# Antibody variants against dynein light chain Tctex-type 1

Target, dynein light chain Tctex-type 1 from Oomycota: MSCGRPFKRRKIIMENAAYEFHQIQDEVKKITQEIPEKVLSGHTYHAADVHEWTTDISSQCLKELKGVANGSAGFKYIVNCTILQKRNAGYHTNSSCFWDAERDGSVSIRWENATMTCVLTVYCVSLQ

Starting Fv, with heavy (HC) and light (LC) chains each numbered sequentially: VH: QVQLVQSGAEVKKPGASVKVSCKASGYDFDVYYINWMRQAPGQGLEWMGWILPLLGRTKYADKFQGRVTFTLDTSISTAYMELSRLRSDDTAVYYCAREQLLLGGALPYWGQGTLVTVSS VL: DVVMTQSPLSLPVTLGQPASISCRSSQSVLTSYGIALLHWYLQKPGQSPQLLIYKVSNRFSGVPDRFSGSGSGTDFTLKISRVEAEDVGVYYCMQGVGNTATFGQGTKLEIK

A model of the two together, with the target as the first chain:
Amino acid sequence: MSCGRPFKRRKIIMENAAYEFHQIQDEVKKITQEIPEKVLSGHTYHAADVHEWTTDISSQCLKELKGVANGSAGFKYIVNCTILQKRNAGYHTNSSCFWDAERDGSVSIRWENATMTCVLTVYCVSLQ
Amino acid sequence: QVQLVQSGAEVKKPGASVKVSCKASGYDFDVYYINWMRQAPGQGLEWMGWILPLLGRTKYADKFQGRVTFTLDTSISTAYMELSRLRSDDTAVYYCAREQLLLGGALPYWGQGTLVTVSS
Amino acid sequence: DVVMTQSPLSLPVTLGQPASISCRSSQSVLTSYGIALLHWYLQKPGQSPQLLIYKVSNRFSGVPDRFSGSGSGTDFTLKISRVEAEDVGVYYCMQGVGNTATFGQGTKLEIK
């Protein structure tokens, strides 16, 4: 008799309608690269403008991402946008996520010109 | 089935203003840039600027800065271009077009054009 | 401002023969990632422009494979391998770098 044999549950990510990050990764990367280019190209760092630029980048990013996995049905997205003035200063940033690495993921992109660096990170959390 | 339908032809006197509408359908209106172009009779295309409906952000070509205004009515998915202090050399067909970011800012969808004639 | 220069401005072609249109920019049209934002449009007589090629060499949906684009840096070319009657019209290149756009002057393609 098999009484007491542990029952292993299949991972839910094998079920139909589930979206996994690897399925959208290339499109998310294109969005993440192209939006800072559109918003920041041709500009020099100005402290008075960076709030508008970070708002534009993150808002446009979220709206483009809405169309990726057939709208919001597949993922939630978190967008973090940082603009740094180039001043020969070092910086370091880290993020840690407690999630399902088979289904969830992130893209982080560095955009630069002569006066500033933009670090744009998109976290994609599967709803399924 | 993306469509951009523009308002009809207009005849204006010098010094007046014109407001051309561009009604969008078949897509999420607020996530795509709307660009405006014009084309004088027998001439090439000239870019006037863009508006992003999501935030109402605009960019105007330098030539039109101070005379052109882009606005929106998001409840009816419509963009507007208003050009003020009209001159005879503003006679042209005016186009709206939807930009696609992931095509590198290419313009895959155009309105049918609106002829604006400026004459005394 | 980026200036886009097309040549030739008038292009008579015999049906079934190849055609080639040049577009040159006064400045680089590359993004920070090295992607050229150079696009081609056809305006048929009495119609709005239609997108043919985006990002130098990518055909837009529904565009016949006789159309191809190439180039790099500041020099770009649109080719039609075998001109058909429906290809008549004015061809424009457009650059989109720096959140602005600039069109070339246009190349009028006609059948001889």

All structures and outcomes here were predicted computationally, and none was tested experimentally.

Design 1. LC S32A removed the hydroxyl from a CDR-L1 serine that hydrogen-bonded to target Glu37 and Trp111. With it introduced, predicted affinity fell, and the starting design remained the reference. No reliable pose emerged, but the hydroxyl's bonds probably mattered.

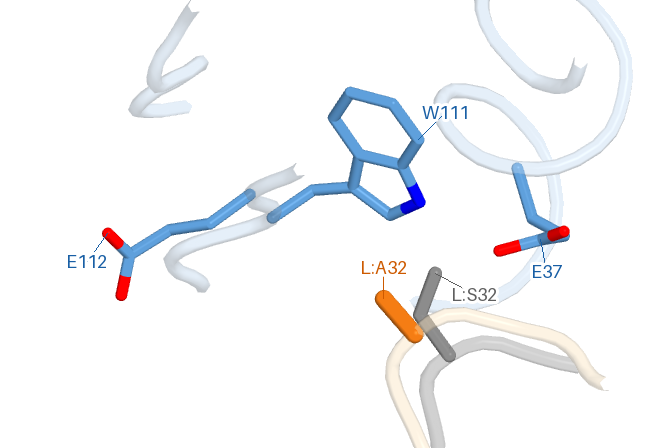
LC S32A, with the old side chain gray, the new one orange, and target Glu37, Trp111 and Glu112 blue. Here and below, any dashes link polar atoms that lie close in one sampled model; the description keeps to bonds found in a majority of the models.

Design 2. HC L55D replaced a CDR-H2 leucine resting against target Asp56. It yielded a much looser predicted binder, which could not be placed with confidence. A carboxylate beside Asp56 would likely be repelled.

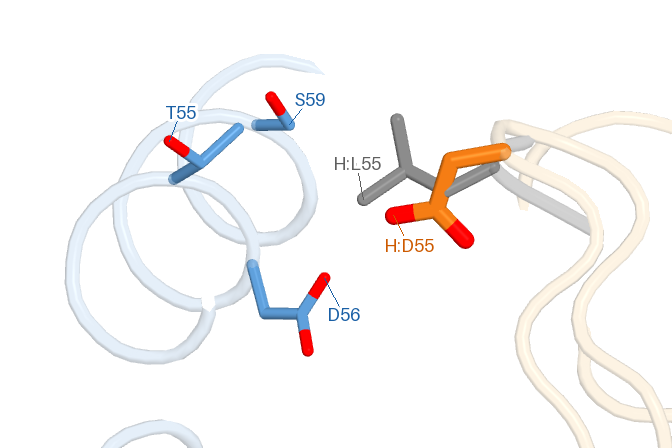
HC L55D, overlaid on the reference pose, with target Thr55, Asp56 and Ser59.

Design 3. HC Y33D changed a CDR-H1 tyrosine that lay against target Lys38 and Gln60 and hydrogen-bonded to the latter. The change seemed to hurt predicted binding, and the pose was uncertain. Aspartate might attract a lysine, but presumably could not replace the ring's reach and surface.

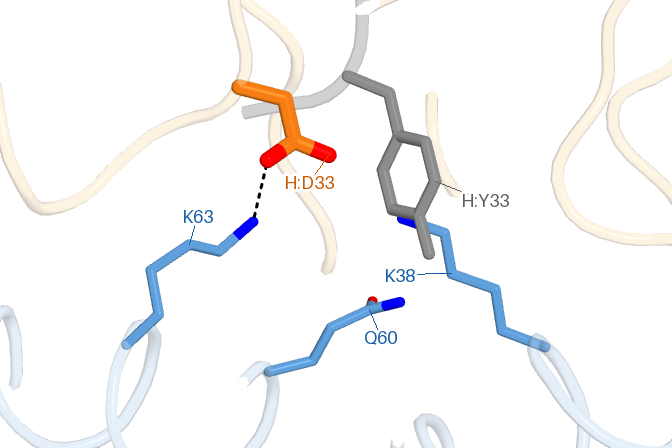
HC Y33D with target Lys38, Gln60 and Lys63.

Design 4. LC N99S shortened a CDR-L3 residue that hydrogen-bonded to the backbone of target Lys38. In terms of predicted binding, it was an improvement and became the reference. Serine kept the same bond, so the contacts did not explain the gain.

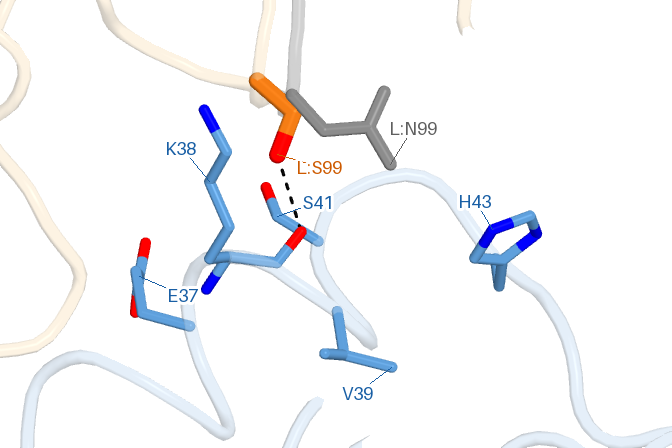
LC N99S with target Glu37, Lys38 and Ser41.

Design 5. LC S32T added a methyl group to the serine bonded to target Glu37. The variant was predicted to bind about as strongly as the reference and was not kept. Threonine hydrogen-bonded to and leaned against target Glu37 and Trp111, suggesting that the hydroxyl counted and the extra packing added little.

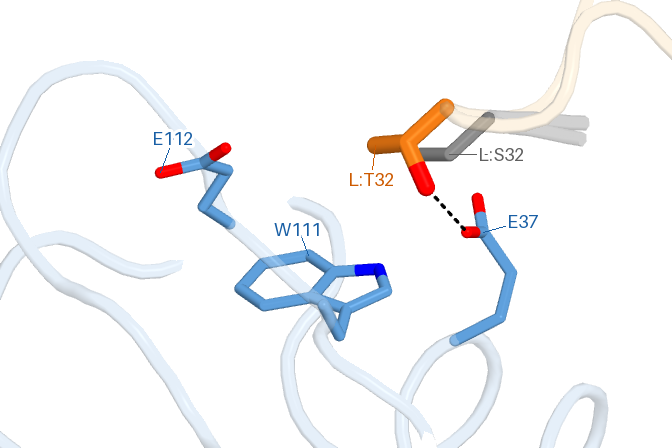
LC S32T with target Glu37, Trp111 and Glu112.

Design 6. HC L52I and L102V came with LC Y33F and S99L. The leucines had touched target Gln60, Lys30 and Ile31, the tyrosine Gln33, Ile109 and Trp111, and the serine the Lys38 backbone. With these introduced, computed affinity dropped. LC Phe33 kept its packing, but HC Ile52 only grazed Gln60, HC Val102 lost Lys30, and LC Leu99 lost the hydrogen bond. Any of these losses could have contributed.

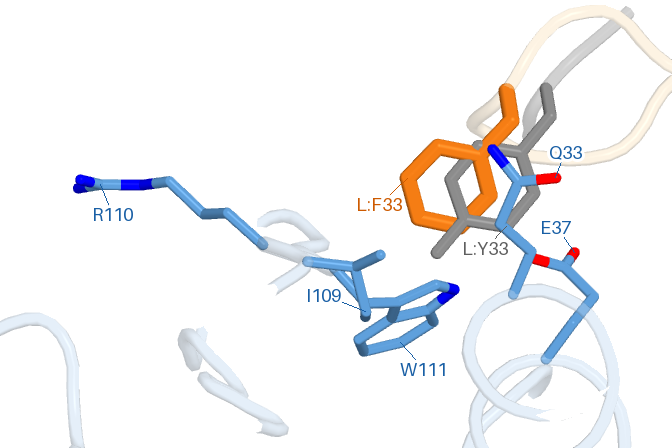
LC Y33F with target Gln33, Ile109, Arg110 and Trp111.

Design 7. HC L54N, L55F, R57Y and L102G replaced leucines touching target Ser59, Asp56, Lys30 and Ile31, and an arginine salt-bridged to Glu52 and Asp56. Together they yielded a far looser predicted binder with no dependable pose. Losing both charge pairing and nonpolar packing was a plausible cause.

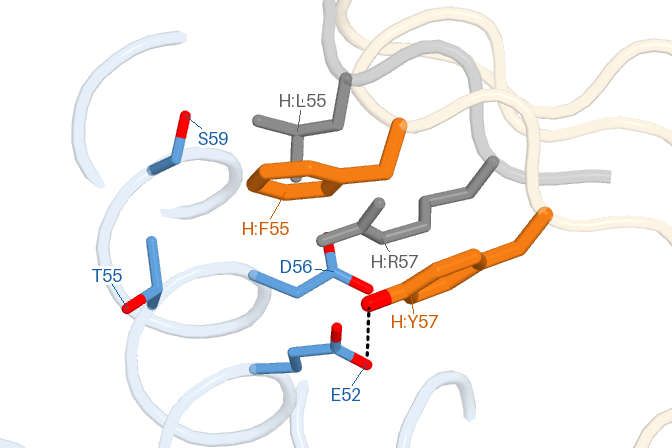
HC L55F and R57Y with target Glu52, Asp56 and Ser59.

Design 8. HC L101S altered a CDR-H3 leucine nestled against target Glu34, Ile35 and Lys38. The change seemed to hurt modelled binding greatly, leaving the pose unresolved. Glutamate and lysine have nonpolar stems, which leucine probably covered along with Ile35 as a small, polar serine could not.

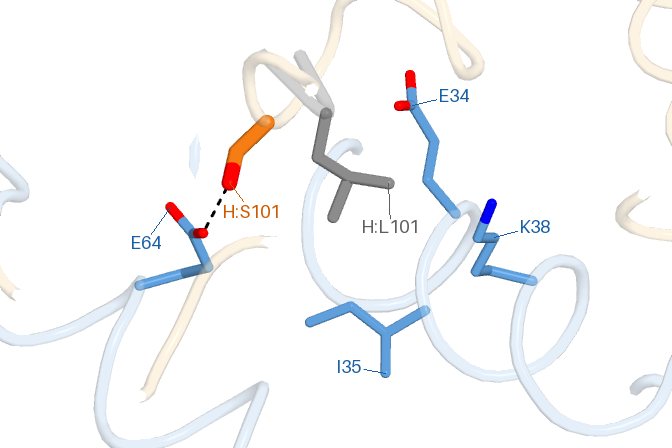
HC L101S with target Glu34, Ile35, Lys38 and Glu64.

Design 9. HC V31T and L102E changed residues touching target Lys63, Lys30 and Ile31, while LC T31L and S99R changed those contacting Glu37 and the Lys38 backbone. For predicted binding, this was a large step backward. No trustworthy pose resulted, and no single mutation could be blamed, though arginine near target Lys38 may have been repelled.

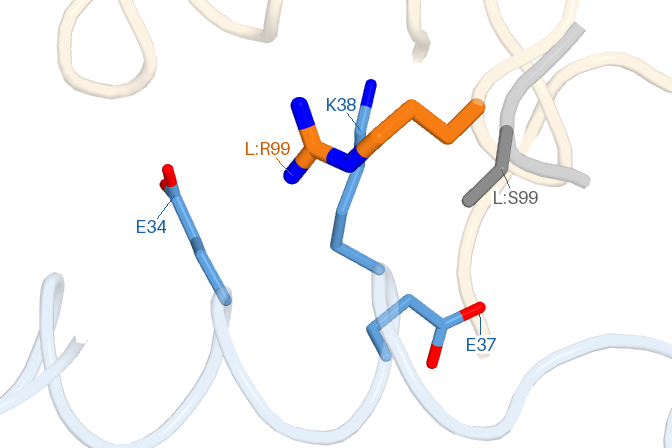
LC S99R, overlaid on the reference pose, with target Glu34, Glu37 and Lys38.

Design 10. LC G98N gave a side chain to a CDR-L3 glycine that just brushed target Ser41. The variant was predicted to bind more strongly than the reference and replaced it. Asparagine hydrogen-bonded to target Ser41 and the Gly42 backbone. Engaging this loop apparently outweighed any cost at LC Tyr33, which traded target Ile109 and Trp111 for Glu37.

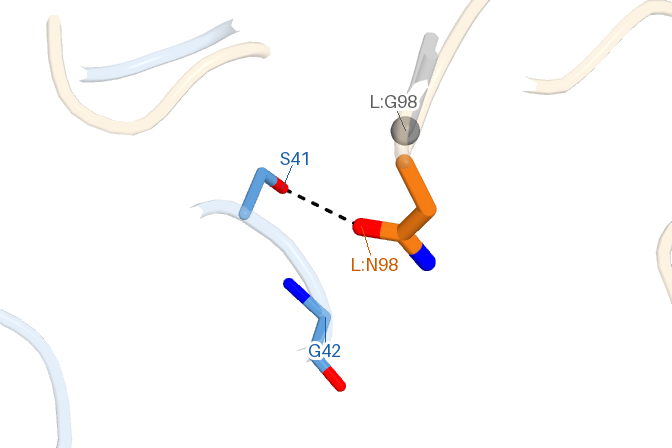
LC G98N with target Ser41 and Gly42.

Design 11. LC S32T was tried on the new reference, whose serine bonded to target Glu37 and Trp111. Predicted affinity held roughly steady, and serine stayed. Threonine preserved those bonds and added packing against Trp111, again with no evident benefit.

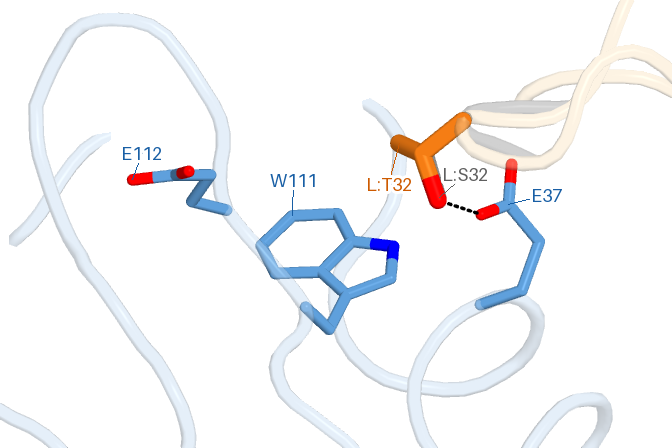
LC S32T with target Glu37, Trp111 and Glu112.

Design 12. LC S32G removed the side chain from that same partner of target Glu37 and Trp111. It yielded a much looser binder in the prediction. Glycine scarcely reached Glu37, and HC Tyr33 lost its bond to target Gln60. Beyond the missing hydroxyl, added loop flexibility might explain a steeper fall than alanine had caused.

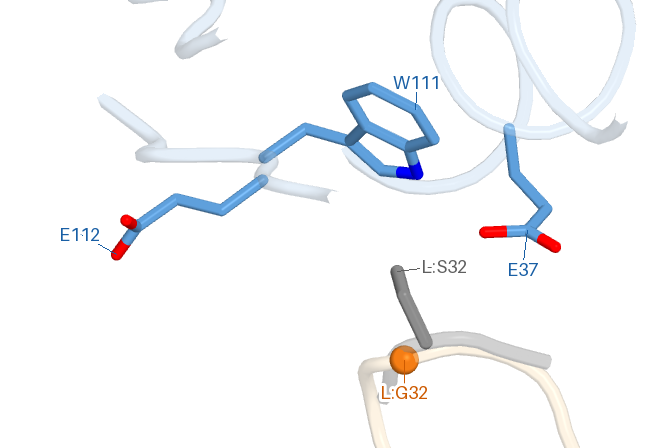
LC S32G with target Glu37, Trp111 and Glu112.

Design 13. HC Y33S, L54S and L55T shrank residues covering target Lys38, Asp56, Ser59, Gln60 and Lys63, while LC N98Y replaced the asparagine bonded to Ser41 and Gly42. The changes seemed to hurt predicted binding severely. The pose was uncertain, but stripping so much packing from the target's helices probably contributed.

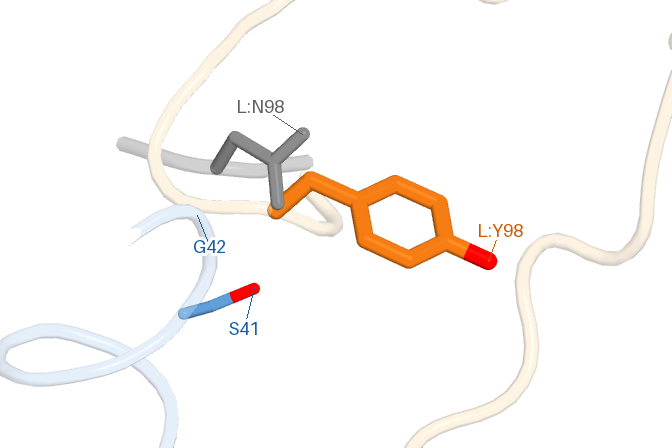
LC N98Y with target Ser41 and Gly42.

Design 14. HC D28T, at a position without steady contact, accompanied LC T31S, S32K and S99G, whose old residues engaged target Glu37, Trp111 and Lys38. In computed binding, the set was a long step backward and gave no reliable pose. Loss of the LC Ser32 hydroxyl was a likely contributor, although it was not isolated here.

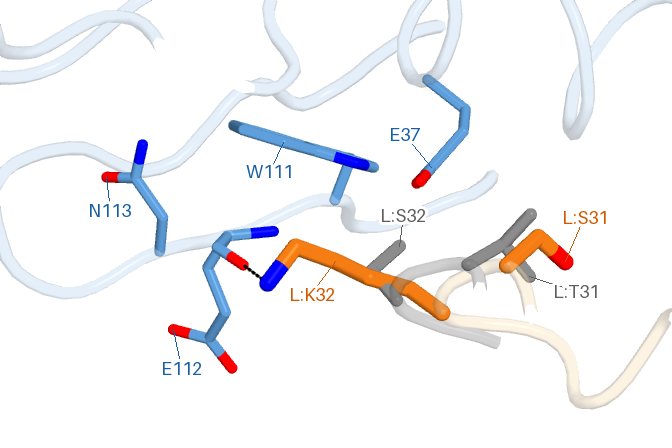
LC S32K and T31S with target Glu37, Trp111 and Glu112.

Design 15. HC L54V, R57Y and G104L came with LC S32K. The leucine had touched target Ser59, Gln60 and Lys63, the arginine had paired with Asp56, the glycine had grazed Glu34, and the serine had bonded to Glu37 and Trp111. The variant was predicted to bind far less strongly than the reference. Its placement was unclear, but removing a salt bridge and the hydroxyl could account for the fall.

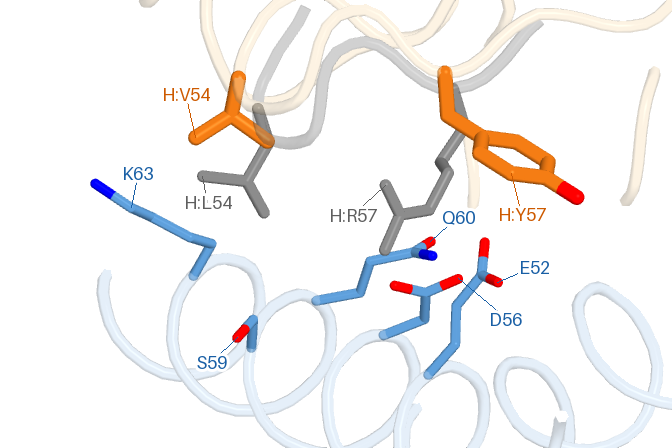
HC R57Y and L54V, overlaid on the reference pose, with target Asp56, Ser59, Gln60 and Lys63.

Design 16. HC Y32H and G105D changed residues without steady contacts, while LC S32T and S99N changed serines bonded to target Glu37, Trp111 and the Lys38 backbone. With these introduced, predicted affinity rose, and the design became the reference. HC Asp105 formed a salt bridge with target Lys38, LC Asn99 hydrogen-bonded to that lysine, LC Thr32 kept the serine's bonds, and HC His32 brushed target Glu64. Elsewhere, HC Asp30 gained a salt bridge to target Lys63. The new charge pairs were a plausible reason, but no mutation could be credited alone.

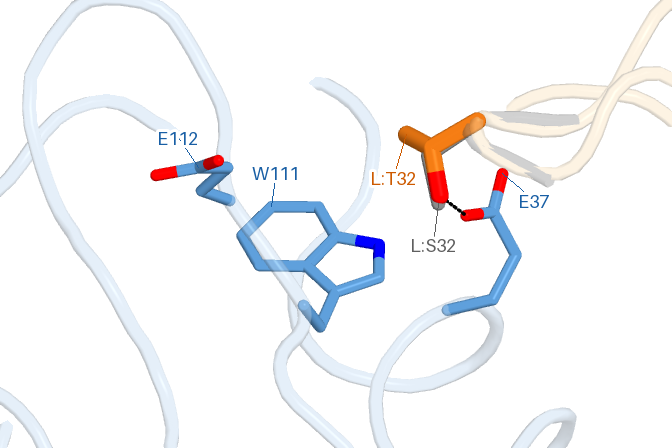
LC S32T with target Glu37, Trp111 and Glu112.

Design 17. LC N98V replaced the asparagine bonded to target Ser41 and the Gly42 backbone. It yielded a far looser predicted binder. Valine made only faint contact with either residue, supporting the inference that this position depended on hydrogen bonding.

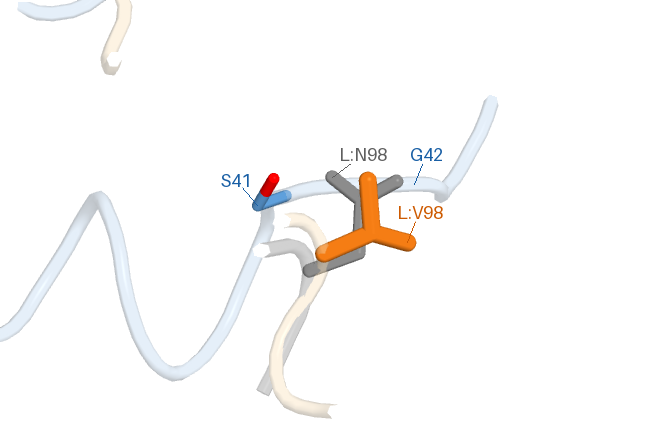
LC N98V with target Ser41 and Gly42.

Design 16 was the best overall, predicted to bind far better than the start, with moderate confidence in its interface. It differed from the start by HC Y32H and G105D and LC S32T and G98N, since LC position 99 had returned to asparagine.

Final sequence: VH: QVQLVQSGAEVKKPGASVKVSCKASGYDFDVHYINWMRQAPGQGLEWMGWILPLLGRTKYADKFQGRVTFTLDTSISTAYMELSRLRSDDTAVYYCAREQLLLGDALPYWGQGTLVTVSS VL: DVVMTQSPLSLPVTLGQPASISCRSSQSVLTTYGIALLHWYLQKPGQSPQLLIYKVSNRFSGVPDRFSGSGSGTDFTLKISRVEAEDVGVYYCMQGVNNTATFGQGTKLEIK

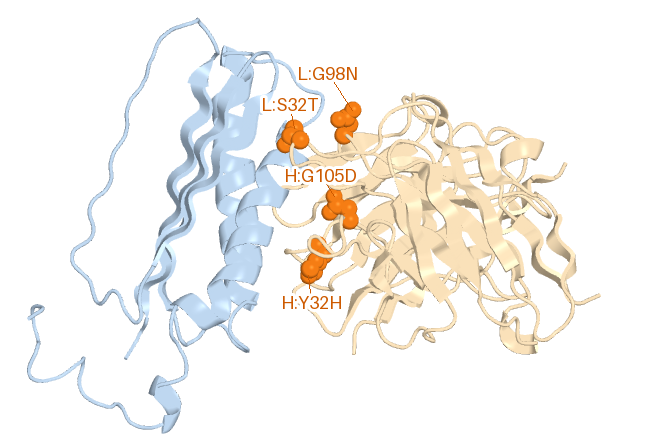
The final complex, with the target pale blue, the binder pale orange, and side chains that differ from the start as orange spheres.

The predictions favored a binder that laid large hydrophobic side chains on the target's helices. HC Leu101 over target Glu34 and Ile35, HC Tyr33 over Lys38 and Gln60, and HC Leu55 against Asp56 each had support from a single mutation. The HC leucines at 52, 54 and 102 were changed only in groups. Complementary charges surrounded this packing, though their separate worth was untested: HC Glu99 and Asp105 met target Lys38, HC Asp28 and Asp30 met target Lys63, HC Arg57 met target Glu52 and Asp56, and LC Lys55 met target Glu34.

On the LC, the predictions favored small hydrogen-bonding residues: serine or threonine at 32 for target Glu37 and Trp111, asparagine at 98 for target Ser41 and Gly42, and serine or asparagine at 99 for target Lys38, with serine ahead in the direct comparison. They argued against removing the hydroxyl at LC 32, placing valine at LC 98, putting an acid beside target Asp56, or exchanging the large HC packing residues for small polar ones.